# Editing a minibinder against SFRICE_038216

The target is SFRICE_038216, from Obtectomera.

Target sequence: MSMGGGYCLPSGDEFIFRDTYGGISLMFAANQTTKTLMPNTTFRVLEPASFSVSADRRFLLLAQNVRKIHTHSYLARYTVYDILTT

Starting binder sequence: ESLEEFILKVAKLILSGNYEEAKKTIKEEIKKGGRKRLYLLFSEDDEDDPGRVTIIPIISGNDEDDEEDEKEFRKIVEENKGKKTRYFTVEAD

Predicted starting complex, target first:
Amino acid sequence: MSMGGGYCLPSGDEFIFRDTYGGISLMFAANQTTKTLMPNTTFRVLEPASFSVSADRRFLLLAQNVRKIHTHSYLARYTVYDILTT
Amino acid sequence: ESLEEFILKVAKLILSGNYEEAKKTIKEEIKKGGRKRLYLLFSEDDEDDPGRVTIIPIISGNDEDDEEDEKEFRKIVEENKGKKTRYFTVEAD
Repeated sequence: MSMGGGYCLPSGDEFIFRDTYGGISLMFAANQTTKTLMPNTTFRVLEPASFSVSADRRFLLLAQNVRKIHTHSYLARYTVYDILTT
Repeated sequence: ESLEEFILKVAKLILSGNYEEAKKTIKEEIKKGGRKRLYLLFSEDDEDDPGRVTIIPIISGNDEDDEEDEKEFRKIVEENKGKKTRYFTVEAD
């Protein structure tokens, strides 16, 4: 997901990145404006290993450790964060 | 469809209260993957962090693991007791 603190969305118009405050932000390439998606205080509580944004830009998917339970089964933890309700 | 896309789709349905559609979506994913069961815990946030959903899927690959997977799922359910949680056990038809 994230390398070097950010990635470009498939549309090519938007860039998701770790901002200078330690949160997650979206940059719009056309005018280089930014929008905070998650503040640093929330990021530090959740401590995600990786993150991605939903296609409609409303939700963040925060991935945490995945572990195998048995040969054919596994546990994964995901937190789905609704950006509109902080 | 990736696992992440599936998780987001189910979470959106849960957050909007569309639980029956969420169950249908989960059944379709199990059929696509050739799996027999999927155990899911969905935990809604408390009053301090509204609008978050924590999803802990346990994806069972065969019948031999079902008893142990169910034990692990019940352990996770107990660890999350006292939160607003919703539990699904969905089997392939």

All structures and binding effects described here are model predictions, not experimental findings.

## 1. What do G51H and I58Q do together?

Computed binding stays about level, so the starting design is kept. The edits put histidine in a binder loop and a polar side chain on its second strand. Neither design settles into a reliable position on the target, so no contacts can be assigned.

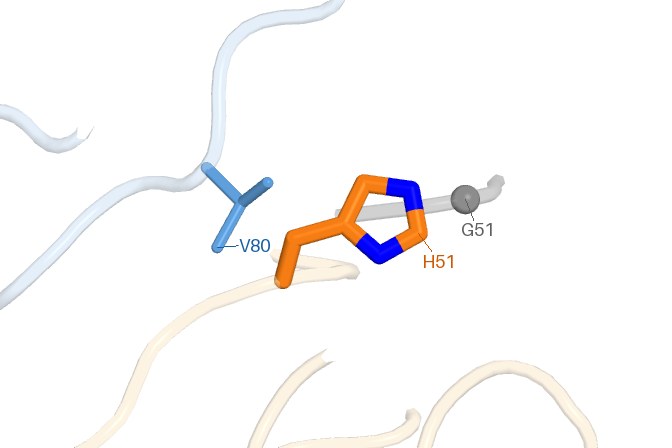
G51H near target V80, with the old binder laid onto the new pose, the old side chain gray, the new one orange and target residues blue. Each close-up shows one of several predicted models, with close polar atoms joined by dashes; the text goes by what most predictions agree on, which may be fewer bonds.

## 2. How does the binder fare with L3I, L8E and K12N?

The combination is computed to be unfavorable and is dropped. All three edits lie in the binder's first helix, where L8E trades a hydrophobic side chain for a charge and K12N removes a charge. With the binding position still uncertain, contacts cannot single out a cause.

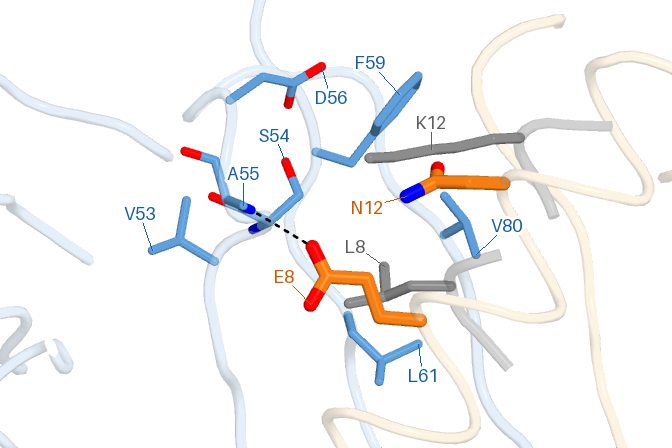
L8E and K12N, with target residues including S54, D56, F59 and L61.

## 3. What follows from N62S?

The prediction hardly moves, and the edit is set aside. Serine shortens a polar side chain in a binder loop, but the complex remains poorly defined.

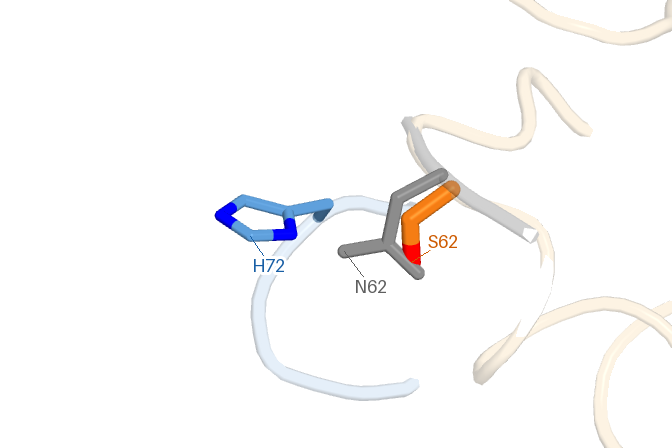
N62S beside target H72.

## 4. What is the effect of L3F?

Computed binding is much the same, so leucine stays. An aromatic ring near the start of the first helix does not give the binder a dependable placement.

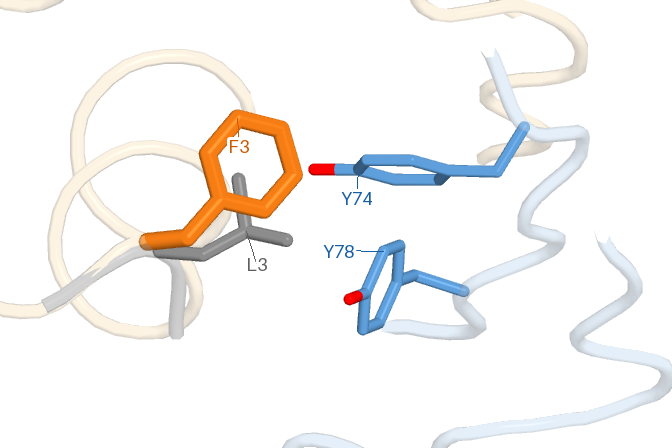
L3F with target Y74 and Y78.

## 5. How does L15Q compare?

This candidate is predicted to be on a par with the starting design and is not kept. It makes a hydrophobic position in the first helix polar, with no trustworthy interface in either version.

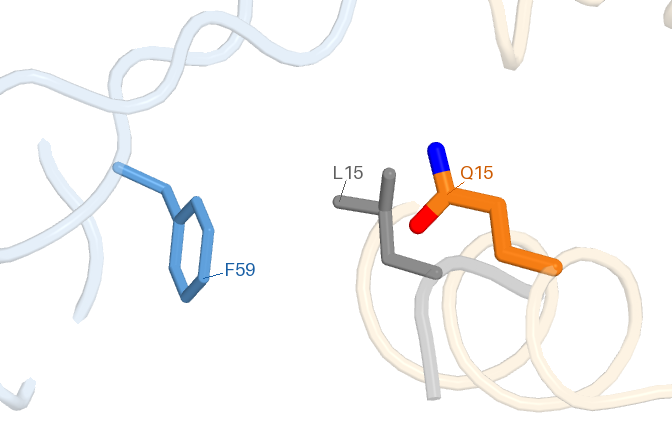
L15Q beside target F59.

## 6. What happens with S60R?

The edit is computed to be roughly neutral and is left behind. A long, positive side chain on the binder's second strand leaves the docking unresolved.

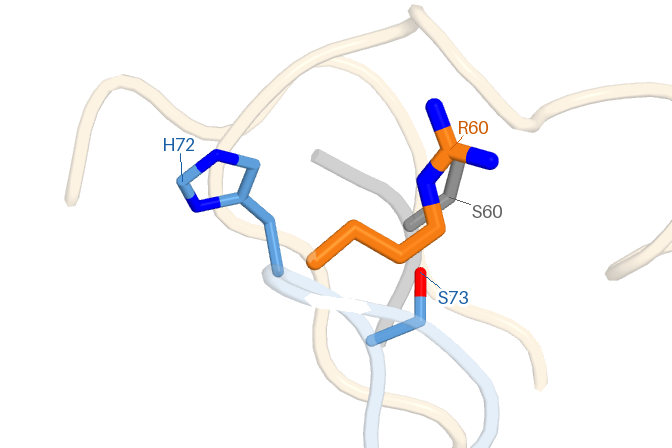
S60R with target H72 and S73.

## 7. What does K12R do?

Computed binding barely changes, and lysine is retained. Arginine preserves the positive charge on the first helix, and the binder still lacks a clear binding position.

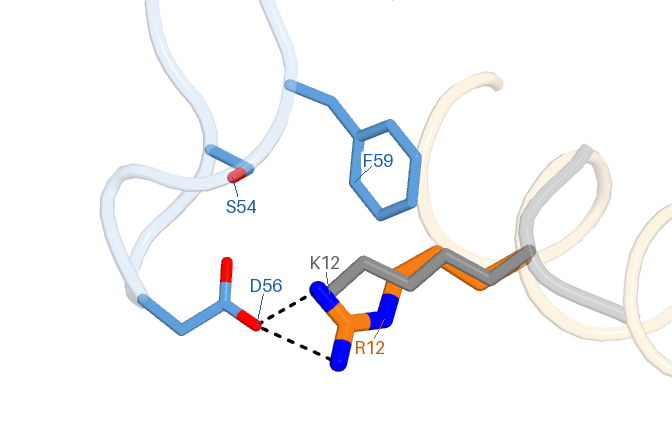
K12R with target S54, D56 and F59.

## 8. What comes of I59V?

The modelled outcome is about the same, so the starting design stands. Valine trims one carbon from a side chain on the second strand. With no reliable complex, this says little about what the position needs at an interface.

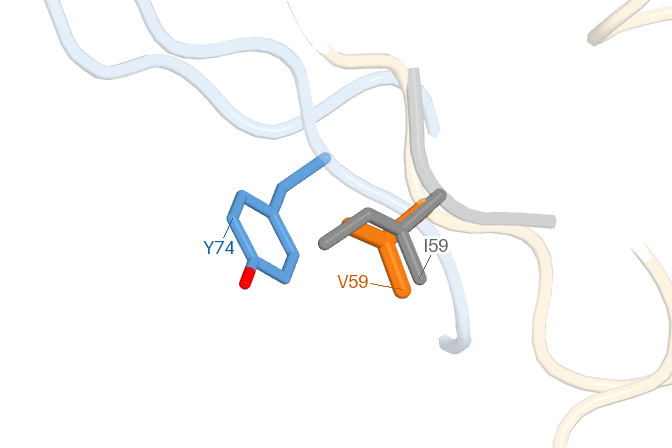
I59V beside target Y74.

## 9. How does the model respond to S43I?

Computed binding goes up, and this candidate becomes the best design so far. The binder now has a credible position on the target, yet I43, on its first strand, makes no consistent contact there. Isoleucine suits β-strands and may help indirectly by steadying the binder's fold.

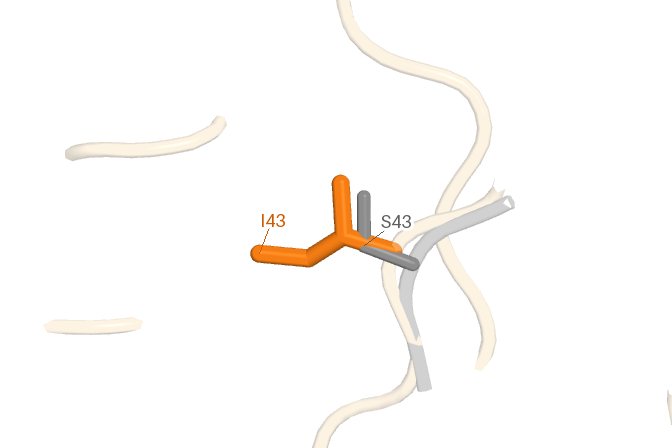
S43I, with no target residue close enough to be drawn.

## 10. What do G61K and E68K do as a pair?

Together they are computed to be about neutral, and neither is carried forward. Binder loop residue 61 keeps its backbone hydrogen bond to target H72, a bond that needs no particular side chain. In the binder's third helix, K68 rests against target H70 as the glutamate did. A salt bridge from binder E72 to target R67 disappears at no evident net cost.

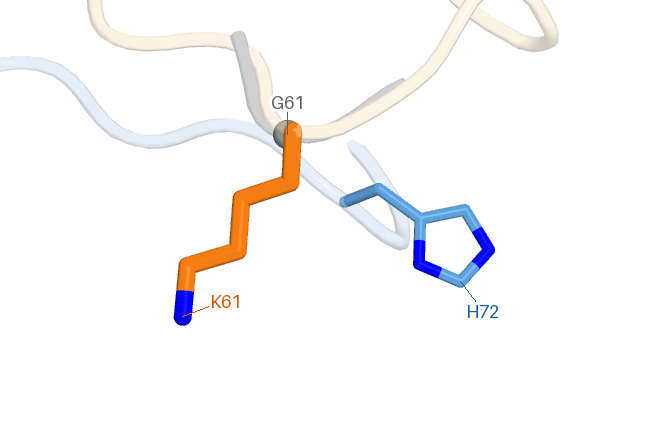
G61K beside target H72.

## 11. Where does V53S lead?

The modelled interface improves, and V53S joins the best design so far. On the second strand, serine makes the same backbone hydrogen bond to target V80 that valine did.

The differences lie elsewhere. Binder L8 meets target L61, binder K12 forms a salt bridge with target D56, and binder R52 leans on target L46. Binder E4, T54 and I56 lose contacts with target Y78, T79 and L75, respectively. The smaller side chain may let the first helix settle differently against the target.

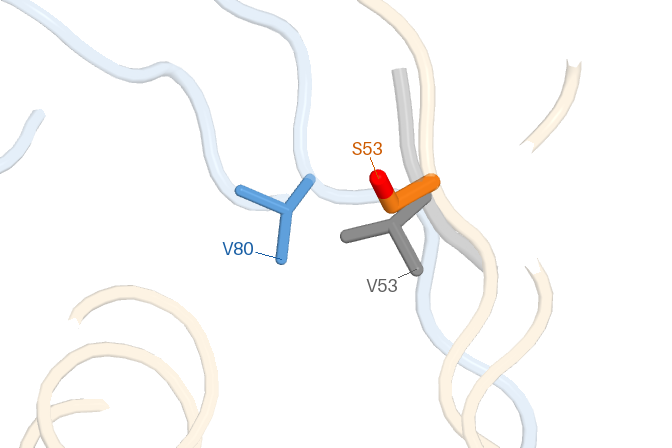
V53S beside target V80.

## 12. What is the outcome of L15A?

Computed binding goes down, so leucine stays. Binder L15 only grazes target F59, but alanine has no lasting target contact at all. Even this light hydrophobic cover seems useful. The indifference to L15Q is no contradiction, since that edit came before there was a defined interface.

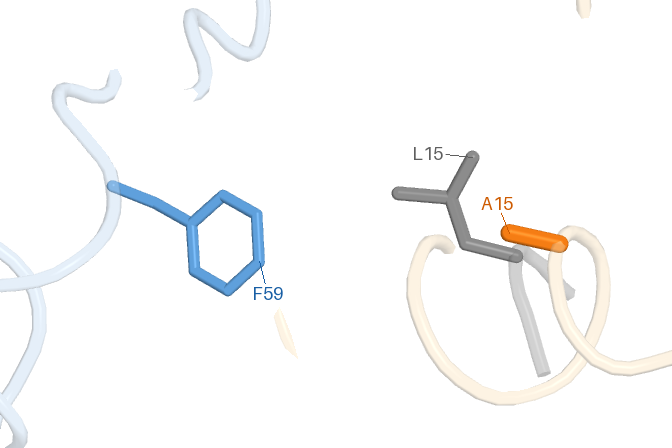
L15A beside target F59.

## 13. How do P57A and E68K fare together?

The pair is computed to be favorable, and both edits are kept. On the second strand, A57 retains the backbone hydrogen bond to target A76 but gives up proline's packing against A76 and Y78. Binder K68 still lies against target H70, without the glutamate's hydrogen bond.

Binder L15, I55 and I56 gain packing with target F59, Y78 and L75, respectively, while binder L8 and I55 leave target V80. Proline lacks a backbone NH, so removing it may allow more regular strand pairing. That is plausible, but neither edit is tested alone.

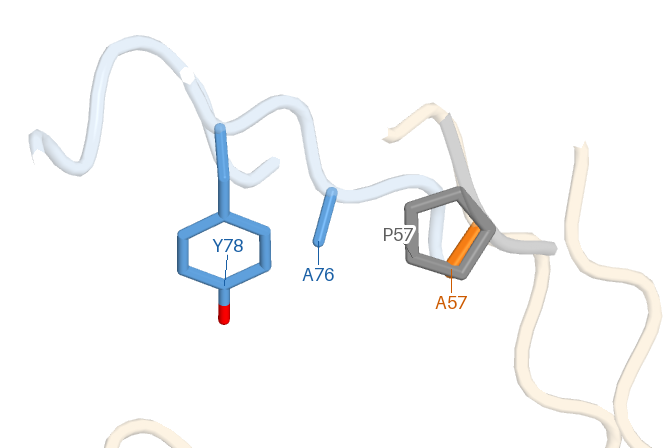
P57A with target A76 and Y78.

## 14. What happens when K12E reverses a charge?

Computed binding holds about steady, and the best design so far keeps lysine. The salt bridge to target D56 gives way to two negative charges close together. However, E12 still touches target F59 and adds a hydrogen bond and packing with target S54, while binder I55 regains target V80. These gains may offset the loss, or the salt bridge may contribute little.

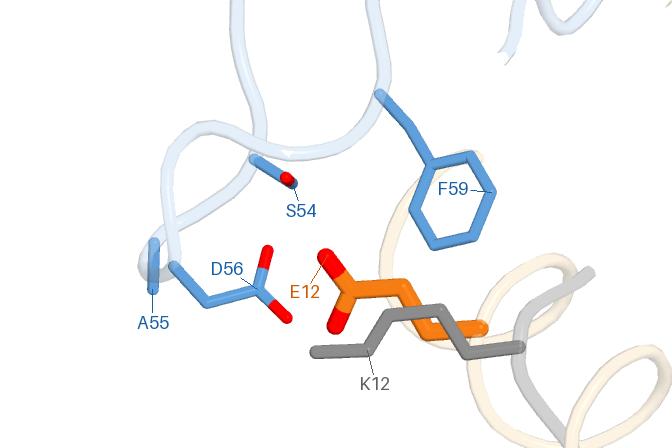
K12E with target S54, D56 and F59.

## 15. What do L8M, T54R and S60Q do in combination?

Computed binding goes up, and all three are carried forward. Binder L8 touched target S54 and L61, and M8 reaches F59 and L60 as well. A long, flexible methionine plausibly fits this largely hydrophobic patch better.

On the second strand, R54 exchanges threonine's packing on target R77 for a faint touch on Y78 and T79. Binder Q60, like the serine, only brushes target H72 and S73. Binder E64 gains hydrogen bonds to target H70 and the H72 backbone, while binder N62 lets go of H72 and binder D65 of H70. No single edit can be given the credit.

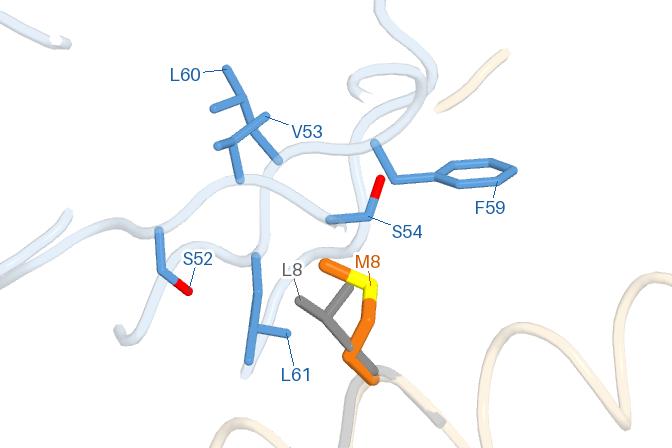
L8M with target residues including S54, F59, L60 and L61.

## 16. What does N62S do in this background?

The modelled interface improves, and the edit enters the best design so far. Binder N62 had no persistent target contact, whereas S62 nestles against target H72 and hydrogen-bonds to it. Binder D65 also engages target H70 and the H72 backbone, and binder E4 reaches target M1. Binder I56 and I59 lose packing with target L75 and Y74, and binder E64 loses its hydrogen bond to H70.

The short hydroxyl side chain seems to fit this loop's approach to the histidines. The same edit was neutral in candidate 3, perhaps because the loop had no settled partner then.

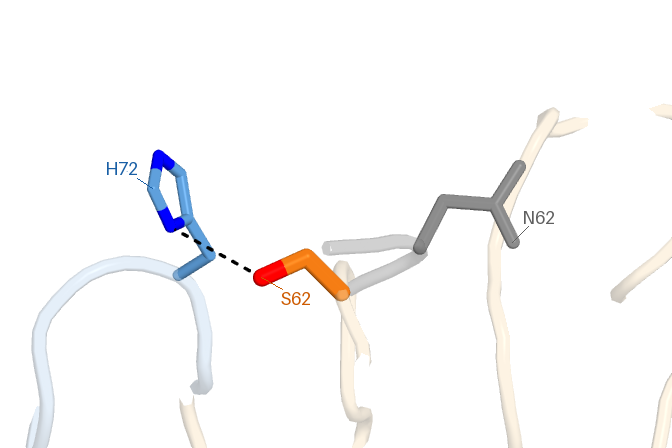
N62S beside target H72.

## 17. What does I59V do in this background?

Computed binding goes down sharply, and isoleucine is retained. Binder V59 keeps the backbone hydrogen bond to target Y74 and even adds packing there. Binder L3, D69 and E72 gain contacts with target Y74, H70 and R67, respectively, while binder D65 loses its bond to the target H72 backbone.

These contacts do not explain so large a drop. The extra carbon may support the binder's own packing in a way that shows only once it is docked, which would fit the neutral result in candidate 8.

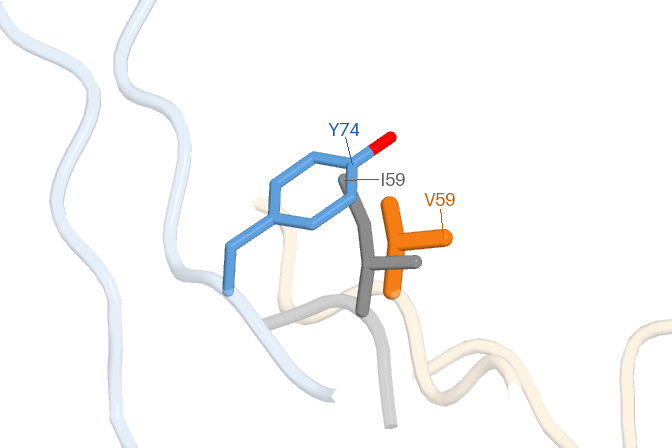
I59V beside target Y74.

## 18. How does the binder fare with E5Y, A11V and S62N?

The modelled interface deteriorates greatly, and the candidate is discarded. In the first helix, position 5 has no stable target contact either way, and V11 sits against target V80 as alanine did. Binder N62 touches target H72 but lacks serine's hydrogen bond. Binder I55 and I58 lose packing with target Y78 and L75, and binder D65 loses its bond to the H72 backbone.

Undoing the gain from N62S probably accounts for part of the fall. The bulkier valine may also crowd V80, though its effect is not isolated.

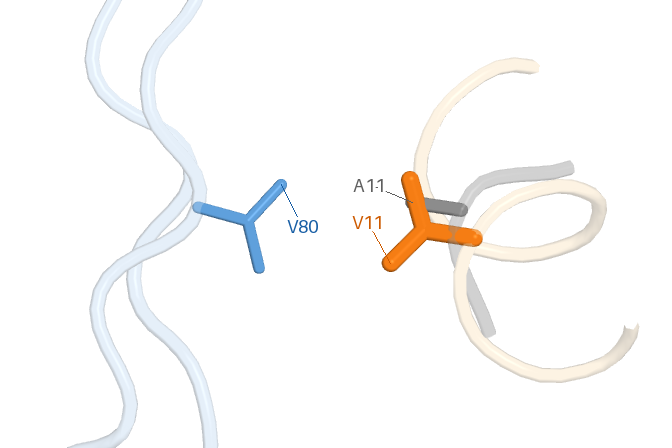
A11V beside target V80.

## 19. What comes of S62Y, D65T and K68L?

This set is computed to be strongly unfavorable, and none of it is kept. Binder Y62 lies against target H72 and Y74, with a backbone-to-backbone bond to H72 in place of serine's hydrogen bond. Binder T65 scarcely reaches target H70 and loses aspartate's bond to the H72 backbone. Binder L68 still touches H70.

The binder also shifts. Its backbone bonds to target V80 and Y78 pass from S53 and I55 to R54 and I56, a slip of one residue. Binder I55 loses its packing on Y78, and binder M8 meets V80. Disturbing the polar loop may have loosened the strand's alignment, but the three edits cannot be separated.

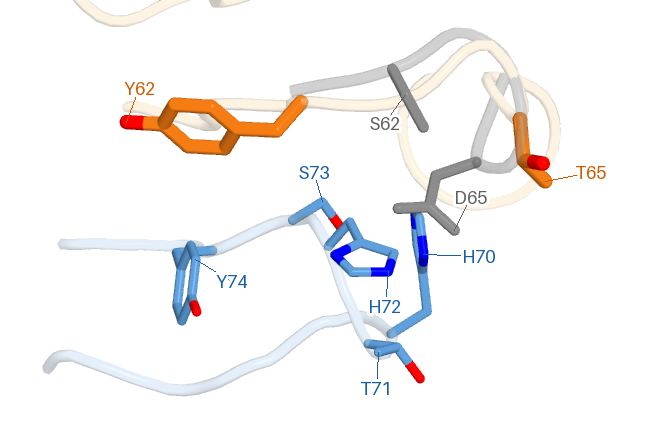
S62Y and D65T with target H70, T71, H72, S73 and Y74.

## What does this target want from a binder?

The best design overall is candidate 16, which carries L8M, S43I, V53S, T54R, P57A, S60Q, N62S and E68K. It has a confidently modelled interface and is predicted to bind far better than the starting design.

Final binder sequence: ESLEEFIMKVAKLILSGNYEEAKKTIKEEIKKGGRKRLYLLFIEDDEDDPGRSRIIAIIQGSDEDDEKDEKEFRKIVEENKGKKTRYFTVEAD

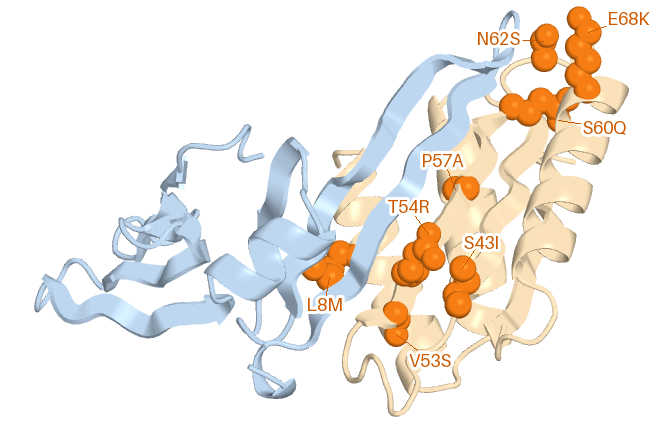
The whole final complex, with the target pale blue, the binder pale orange and side chains that differ from the start as orange spheres.

The predictions favor a binder that pairs a strand with the target. Binder G51, S53, I55, A57, I59 and G61 form backbone hydrogen bonds with target D82, V80, Y78, A76, Y74 and H72, in that order. The preferred strand has serine at 53, isoleucine at 59 and, less certainly, alanine in place of proline at 57. Hydrophobic I55, I56 and I58 add packing against the target, while I43 appears to help from outside the interface.

They also favor hydrophobic side chains on the first helix. Binder I7, M8, A11 and L15 together cover target F59, L60, L61, Y78 and V80. The charge at binder position 12 seems negotiable.

Around target H70 and H72, the model prefers short hydrogen-bonding side chains: serine at binder position 62 and probably aspartate at 65, backed by K68 and D69.

The predictions argue against shortening binder L15 or I59, and suggest caution with bulky replacements at 62 or edits that knock the strand out of register.